Minibinder mutations against a BLUF domain-containing protein

The site on this target, a BLUF domain-containing protein from Alphaproteobacteria, mixes several kinds of chemistry. Hydrophobic side chains lie along a helix and its trailing loop, charged residues sit close by, and neighbouring strands and loops offer polar backbone groups. A binder has to cover the greasy surface while finding partners for any polar groups it takes away from water.

Target sequence: MEDNDPVMAGTADVCTLSEAPLRVLIYLSTAGAQENAQADTALALAHEVQAGNRRKGLTGLLLGNGNSYMQVLEGSPEAVGQMFATVNRDPRHRALDVVLDQPATERTFPDTAMLGLDLDASPLDRRAAIEALIPAGADRDVREKLLAFSVFD

Starting minibinder, 89 residues: MKKKSEKREILKLMLLSYANKLETLLDGLDDGEIDEDDIKFVKKVLKDVKKYKKEYKDTDDEDDEFIYLALDYLIMMARRIIRNYKRNQ

The predicted pose of the binder on its target:
Amino acid sequence: MEDNDPVMAGTADVCTLSEAPLRVLIYLSTAGAQENAQADTALALAHEVQAGNRRKGLTGLLLGNGNSYMQVLEGSPEAVGQMFATVNRDPRHRALDVVLDQPATERTFPDTAMLGLDLDASPLDRRAAIEALIPAGADRDVREKLLAFSVFD
Amino acid sequence: MKKKSEKREILKLMLLSYANKLETLLDGLDDGEIDEDDIKFVKKVLKDVKKYKKEYKDTDDEDDEFIYLALDYLIMMARRIIRNYKRNQ
């Protein structure tokens, strides 16, 4: 049997394997507990969500500069939406604002359920640390938001 | 040439002043210490910063890139204050 049969071309395979939809969400929030000034580190918060993110197929990055967090959240539109709804209800995430919300064809941080990084006080060191995390082919808008987070405390 | 360098330094000082003022307002947001006059100021800053961002887009100059990133972050700060103020109303 020759392989030119359209049925053998895998119409179902094209439907199931083509373009898994991804969503990338970046948001800012204020660091600090409501009842005291003590804020969790980005490393601690990222560790806290690792297992849940892995189960839901979420990947991302969490940056902390002492005053604010910037979080990148990547995955299916449904998983991202459900996680953001949970975050939006959590009183630990104050003054929350979405700064990027867009479809994506690939993940920026495919190897980590959530990578946490607490940024240095030095502006040069903050820029360098963030740039080292960004893959060369990363989406230009994602790269821009992350680098902008390095400029001020 | 010298005029351009002076414009950059004046702009950097202005952006630092904006950042300090916006940070103070962001800190006061959860305590209900922000009023409509504060929001009018933030909206003025947002308009001003958006105007400058158009000027510094797509630059190869390292100093201009720093200014562009600073402008982008100030837009994010200003929008965050305005949006959260509206939510708290």
């Amino acid at each position: 049997m020759e392989d030119n049969d359209p049925v053998m071309a895998g119409t179902a395979d094209v439907c199931t394997l083509s373009e898994a939809p991804l969503r990338v969400l970046i948001y800012l929030s204020t660091a600090g507990a409501q009842e005291n000034a003590q804020a969790d580190t980005a490393l601690a918060l990222a560790h806290e969500v690792q297992a849940g993110n892995r189960r839901k197929g979420l990947t991302g990055l969490l940056l902390g500069n002492g005053n604010s967090y910037m979080q990148v959240l990547e995955g299916s539109p449904e998983a991202v939406g459900q996680m953001f709804a949970t975050v939006n209800r959590d009183p630990r995430h104050r003054a929350l604002d979405v700064v990027l919300d867009q479809p994506a064809t690939e993940r920026t941080f495919p190897d980590t359920a959530m990578l946490g990084l607490d940024l240095d006080a030095s502006p040069l060191d903050r820029r360098a640390a963030i740039e080292a995390l960004i893959p060369a082919g990363a989406d230009r808008d994602v790269r821009e938001k992350l680098l902008a987070f390095s400029v001020f405390d | 040439m010298k005029k351009k360098s002076e414009k950059r330094e004046i702009l950097k000082l202005m952006l630092l002043s904006y950042a300090n003022k916006l940070e103070t307002l962001l800190d006061g947001l959860d305590d209900g210490e922000i009023d409509e006059d504060d929001i009018k100021f933030v909206k003025k800053v947002l308009k001003d910063v958006k105007k400058y961002k158009k000027e510094y887009k797509d630059t190869d100059d390292e100093d201009d890139e720093f200014i562009y990133l600073a402008l982008d972050y100030l837009i994010m700060m200003a929008r965050r204050i305005i949006r959260n103020y509206k939510r708290n109303q």

All structures and effects on binding here are computed predictions, not measurements. Mutations are always in the binder, and each round is compared with the running best, initially the starting design.

Round 1. Consider A70D, which is predicted to worsen binding greatly. Binder A70, in helix 3, rests against the ring of target F152, and the aspartate variant has no reliable bound pose. A likely reason is that a carboxylate pressed against phenylalanine gives up its water without gaining a polar partner. A70 stays.

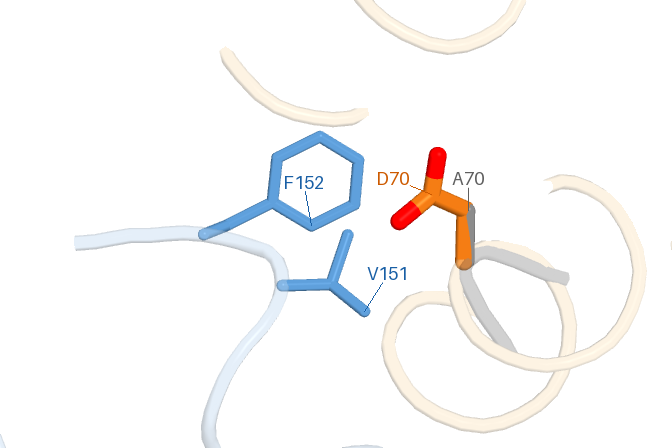
A70D overlaid on the earlier pose near target V151 and F152, with the old side chain gray, the new one orange and target residues blue. Dashes in these pictures mark polar contacts in a single prediction; the text counts only contacts that most of the models share.

Round 2. After A19L + E23L + R87L, the binder is predicted to bind far more loosely. In binder helix 1, A19 contacts target F152 and E23 grazes target N67 and D153. In helix 3, R87 hydrogen bonds to the backbone of target L96. Leucine cannot make that bond and may crowd position 19, but the variant cannot be placed with confidence and no single mutation can be blamed. All three are dropped.

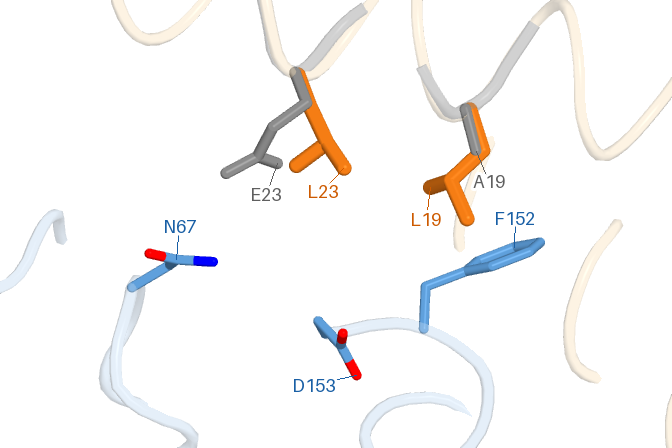
E23L and A19L overlaid on the earlier pose, with target N67, F152 and D153.

Round 3. Introduced into the running best, L69M produces a large predicted loss in binding. Binder L69, in helix 3, lies against target L147 and A148. Methionine keeps target L147 and reaches R127 and V151, but leaves A148. Binder Y68 and D72 also lose contacts with target E144, including a hydrogen bond from Y68. The flexible side chain may seat this stretch less well on the target helix. L69 is retained.

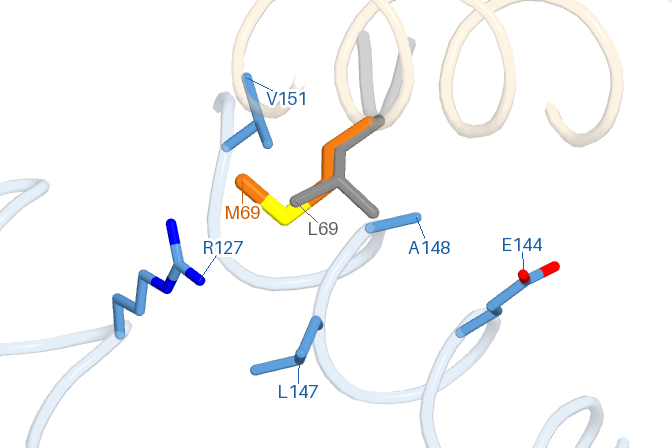
L69M with target R127, E144, L147, A148 and V151.

Round 4. Note: L69W is expected to weaken the complex severely. Where leucine fits against target L147 and A148, tryptophan yields no dependable arrangement. Its rigid double ring is plausibly too bulky for the space between the helices, and the mutation is discarded.

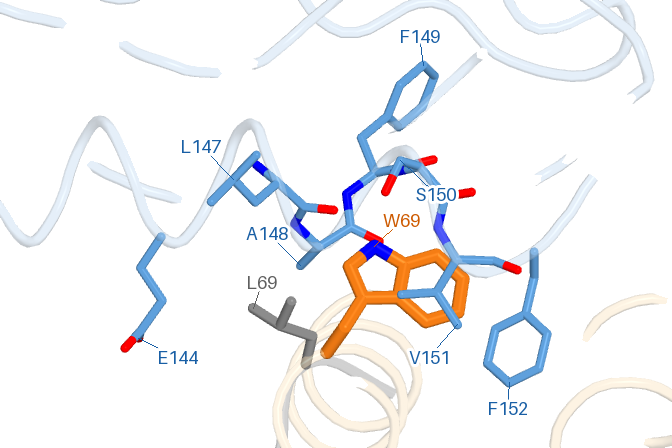
L69W overlaid on the earlier pose, with target E144 and L147 through F152.

Round 5. Consider L15F + L26F + F66P, which sharply worsens modelled binding. In binder helix 1, L15 only brushes target F152, and L26 does the same with target T30 and A95. Binder F66, in helix 3, contacts target V151. The variant's placement is uncertain. Proline removes a ring and a backbone hydrogen bond donor, while the new phenylalanines add bulk, so several causes are possible. None is kept.

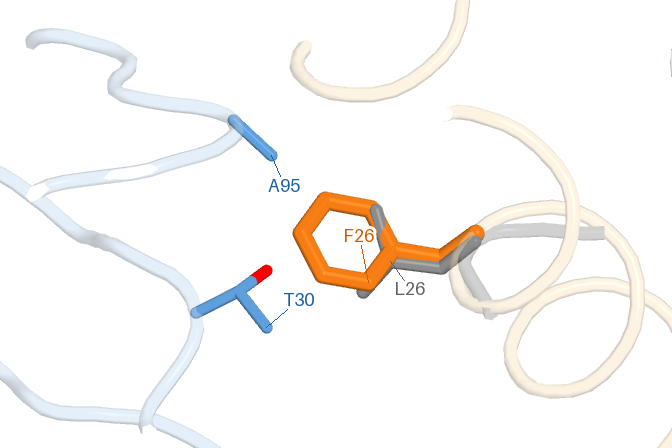
L26F overlaid on the earlier pose, with target T30 and A95.

Round 6. After L69Y, the binder is predicted to bind tighter. Tyrosine preserves leucine's contacts with target L147 and A148 and extends to E144 and V151. Elsewhere, binder E23 gains a hydrogen bond to target N67, binder F66 reaches target F152, and binder Y73 reaches target V151. Binder D72, L74 and M76 each give up some packing.

A single flat ring with a polar tip seems to suit this border between greasy and charged surface. It holds target A148, which methionine lets go, and takes less room than tryptophan. L69Y joins the running best.

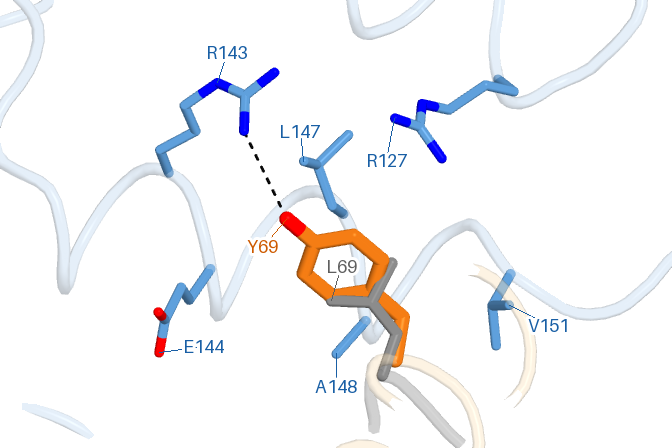
L69Y with target R127, R143, E144, L147, A148 and V151.

Round 7. Introduced into the running best, A19G + L26Q + R83I produces a large loss in computed binding. Glycine removes the methyl that touches target F152 and may loosen binder helix 1. Glutamine replaces a leucine that skims target T30, S68 and A95. Isoleucine, in helix 3, cannot keep the salt bridge to target D97. No trustworthy pose emerges, the causes remain entangled, and the set is dropped.

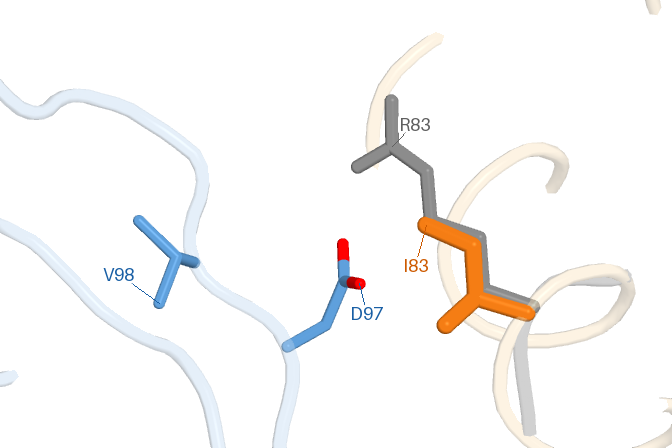
R83I overlaid on the earlier pose, with target D97 and V98.

Round 8. Note: L16E + D30I + F66Y is expected to strengthen the complex. In binder helix 1, D30 contacts target R94 and forms a salt bridge with it. Isoleucine gives up the charge pair but nestles against target T30, R94 and A95, and its backbone hydrogen bonds to R94. The other two mutations keep their partners: target F152 for binder E16, and target V151 and F152 for binder Y66.

Binder E23, M76 and R80 gain packing against target N67, F149 and A95 respectively, while binder M77 leaves target L28. Broader coverage by I30 is a plausible explanation, although its effect is not isolated. All three mutations are carried forward.

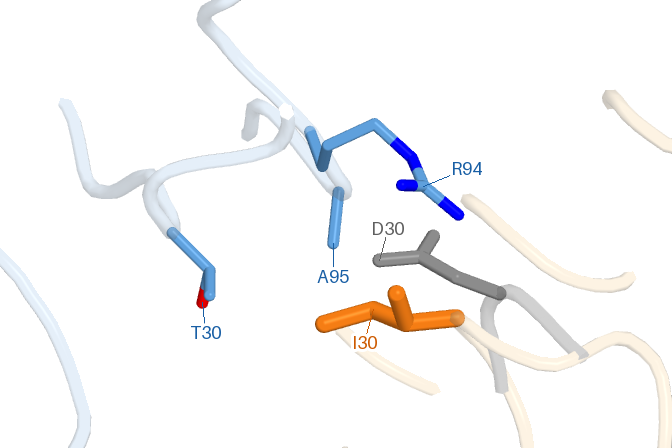
D30I with target T30, R94 and A95.

Round 9. Consider E23Q + Y73W + R80I, which is predicted to make binding much worse. Binder E23 hydrogen bonds to target N67, and binder Y73 covers target A148, F149, V151 and F152. Further along helix 3, R80 hydrogen bonds to target T30 and S68 and to the backbone of S29 and A95. The variant finds no convincing pose. Isoleucine cannot supply that network and tryptophan may overfill its site, but their shares are unknown. The running best stands.

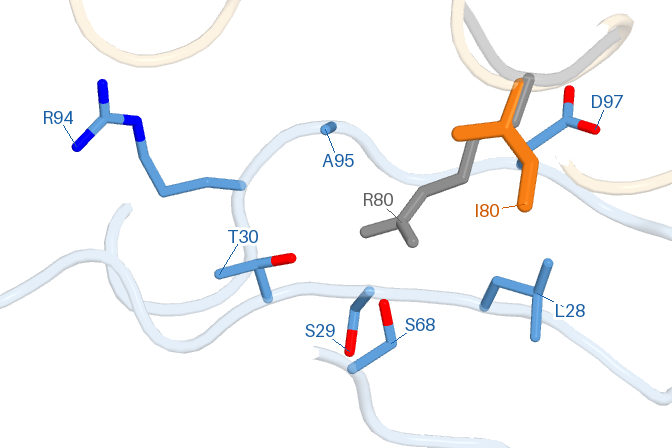
R80I overlaid on the earlier pose, with target L28, S29, T30, S68, R94, A95 and D97.

Round 10. After R80M alone, the binder is expected to bind far more loosely. Methionine is long enough that it might mimic some of arginine's packing against target L28, S29, A95 and D97, yet no reliable complex results. This suggests that the charged, hydrogen-bonding guanidinium group is what the site needs. R80 stays.

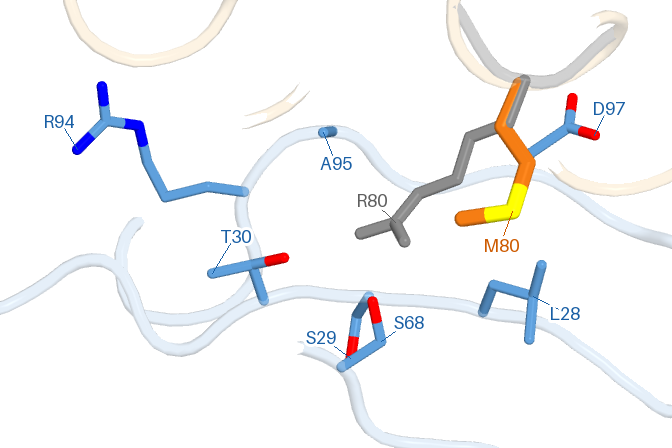
R80M overlaid on the earlier pose, with target L28, S29, T30, S68, R94, A95 and D97.

Round 11. Introduced into the running best, E65K + Y68G + Y73I produces a steep predicted loss in binding. All three lie in binder helix 3. Lysine reverses the charge that pairs with target R127, glycine deletes the side chain that hydrogen bonds to target E144, and isoleucine replaces the ring spanning the hydrophobic patch. Any of these could explain why the variant lacks a well-defined pose. They are discarded.

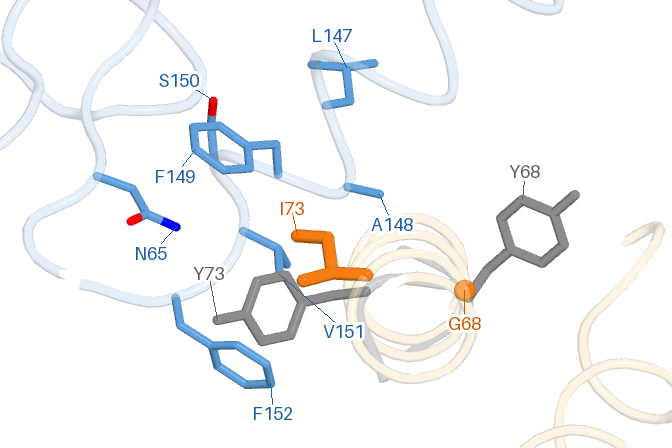
Y73I and Y68G overlaid on the earlier pose, with target N65 and L147 through F152.

Round 12. Note: S5E + E23K + R83N is expected to leave the complex about as stable as before. Binder position 5, in helix 1, has no lasting target contact either way. Binder K23 trades the hydrogen bond to target N67 for a salt bridge with target D153, and binder N83 meets target D97 through a hydrogen bond instead of a salt bridge. These exchanges may roughly balance, even though some tyrosine contacts with target V151 and F152 disappear. The set is not adopted.

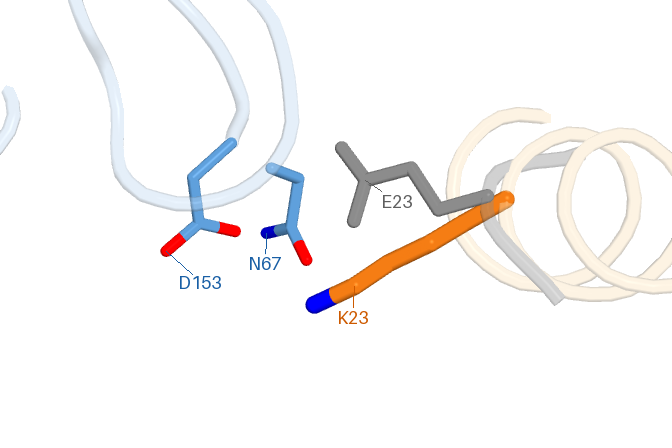
E23K with target N67 and D153.

Round 13. Consider L15A, which leaves predicted binding about where it is. Leucine and alanine at this helix 1 position both make only glancing contact with target F152, so the larger side chain apparently adds little to the interface. The running best keeps L15.

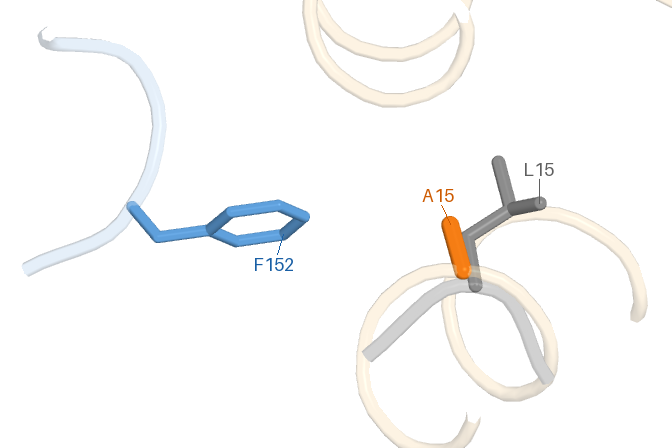
L15A with target F152.

Round 14. After E9M + A19N + D37K, the binder is predicted to bind much as before. Binder positions 9 and 37, in helices 1 and 2, make no persistent target contact before or after. Binder N19 touches target F152 as alanine does, suggesting room for a modestly larger residue. Binder Y73 gains a hydrogen bond to target N65, and nearby packing shows both gains and losses. The running best is unchanged.

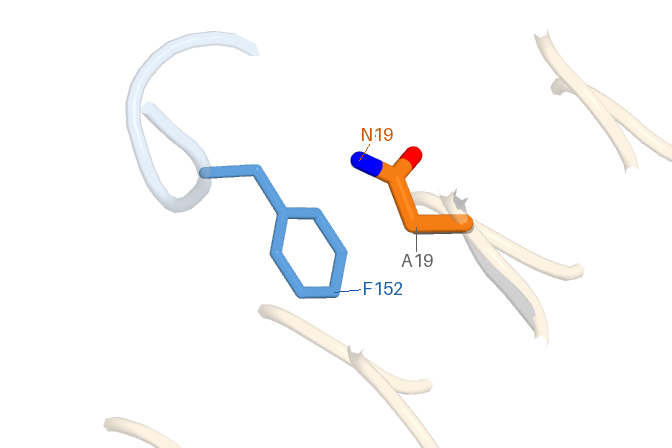
A19N with target F152.

Round 15. Introduced into the running best, Y68R + D72Y + N84F produces a loss in modelled binding. Each mutation removes a polar link from binder helix 3. R68 loses tyrosine's packing and hydrogen bond with target E144 and finds no steady partner. Binder Y72 touches target E144 but forfeits the salt bridge to target K145 and the contact with A148. Binder F84 still meets target A95 but cannot bond to the target L96 backbone. The new packing seems not to repay these combined losses, and the set is dropped.

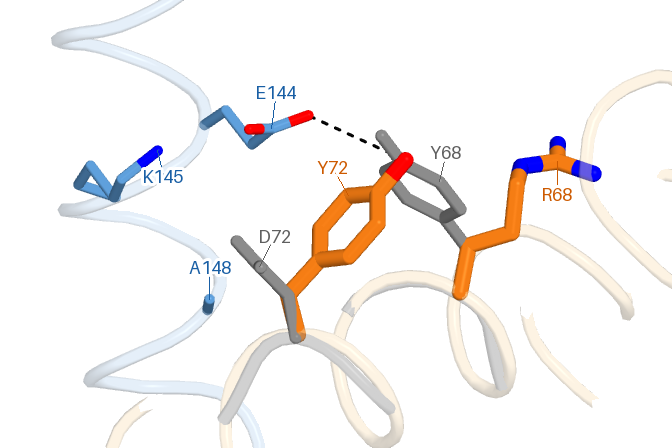
D72Y and Y68R with target E144, K145 and A148.

The overall best is the round 8 design, which carries L16E + D30I + F66Y + L69Y. It is predicted to bind better than the start, and its interface is modelled with confidence.

Final sequence: MKKKSEKREILKLMLESYANKLETLLDGLIDGEIDEDDIKFVKKVLKDVKKYKKEYKDTDDEDDEYIYYALDYLIMMARRIIRNYKRNQ

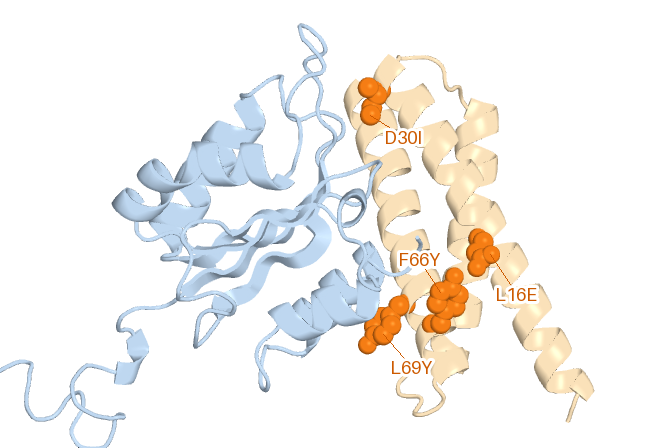
The whole final complex, with the target pale blue, the binder pale orange and side chains that differ from the start as orange spheres.

The predictions favor a binder whose helix 3 covers the target's hydrophobic patch of L147, A148, F149, V151 and F152, using Y66, Y69, Y73, M76 and a small, nonpolar A70. Tyrosine is the best of the residues tried at binder position 69. Further along, they favor arginine at position 80, hydrogen bonding to target S29, T30, S68 and A95.

Combined mutations give less direct support for binder I30 beside target R94, and for keeping the polar links from binder E65, Y68, D72 and N84 to target R127, E144, K145 and L96 respectively. Binder positions 23 and 83 appear to accept other polar residues that find a partner, while position 15 tolerates alanine and position 19 asparagine. The clearest things to avoid in the binder are aspartate at 70, methionine or tryptophan at 69, and a nonpolar replacement for R80.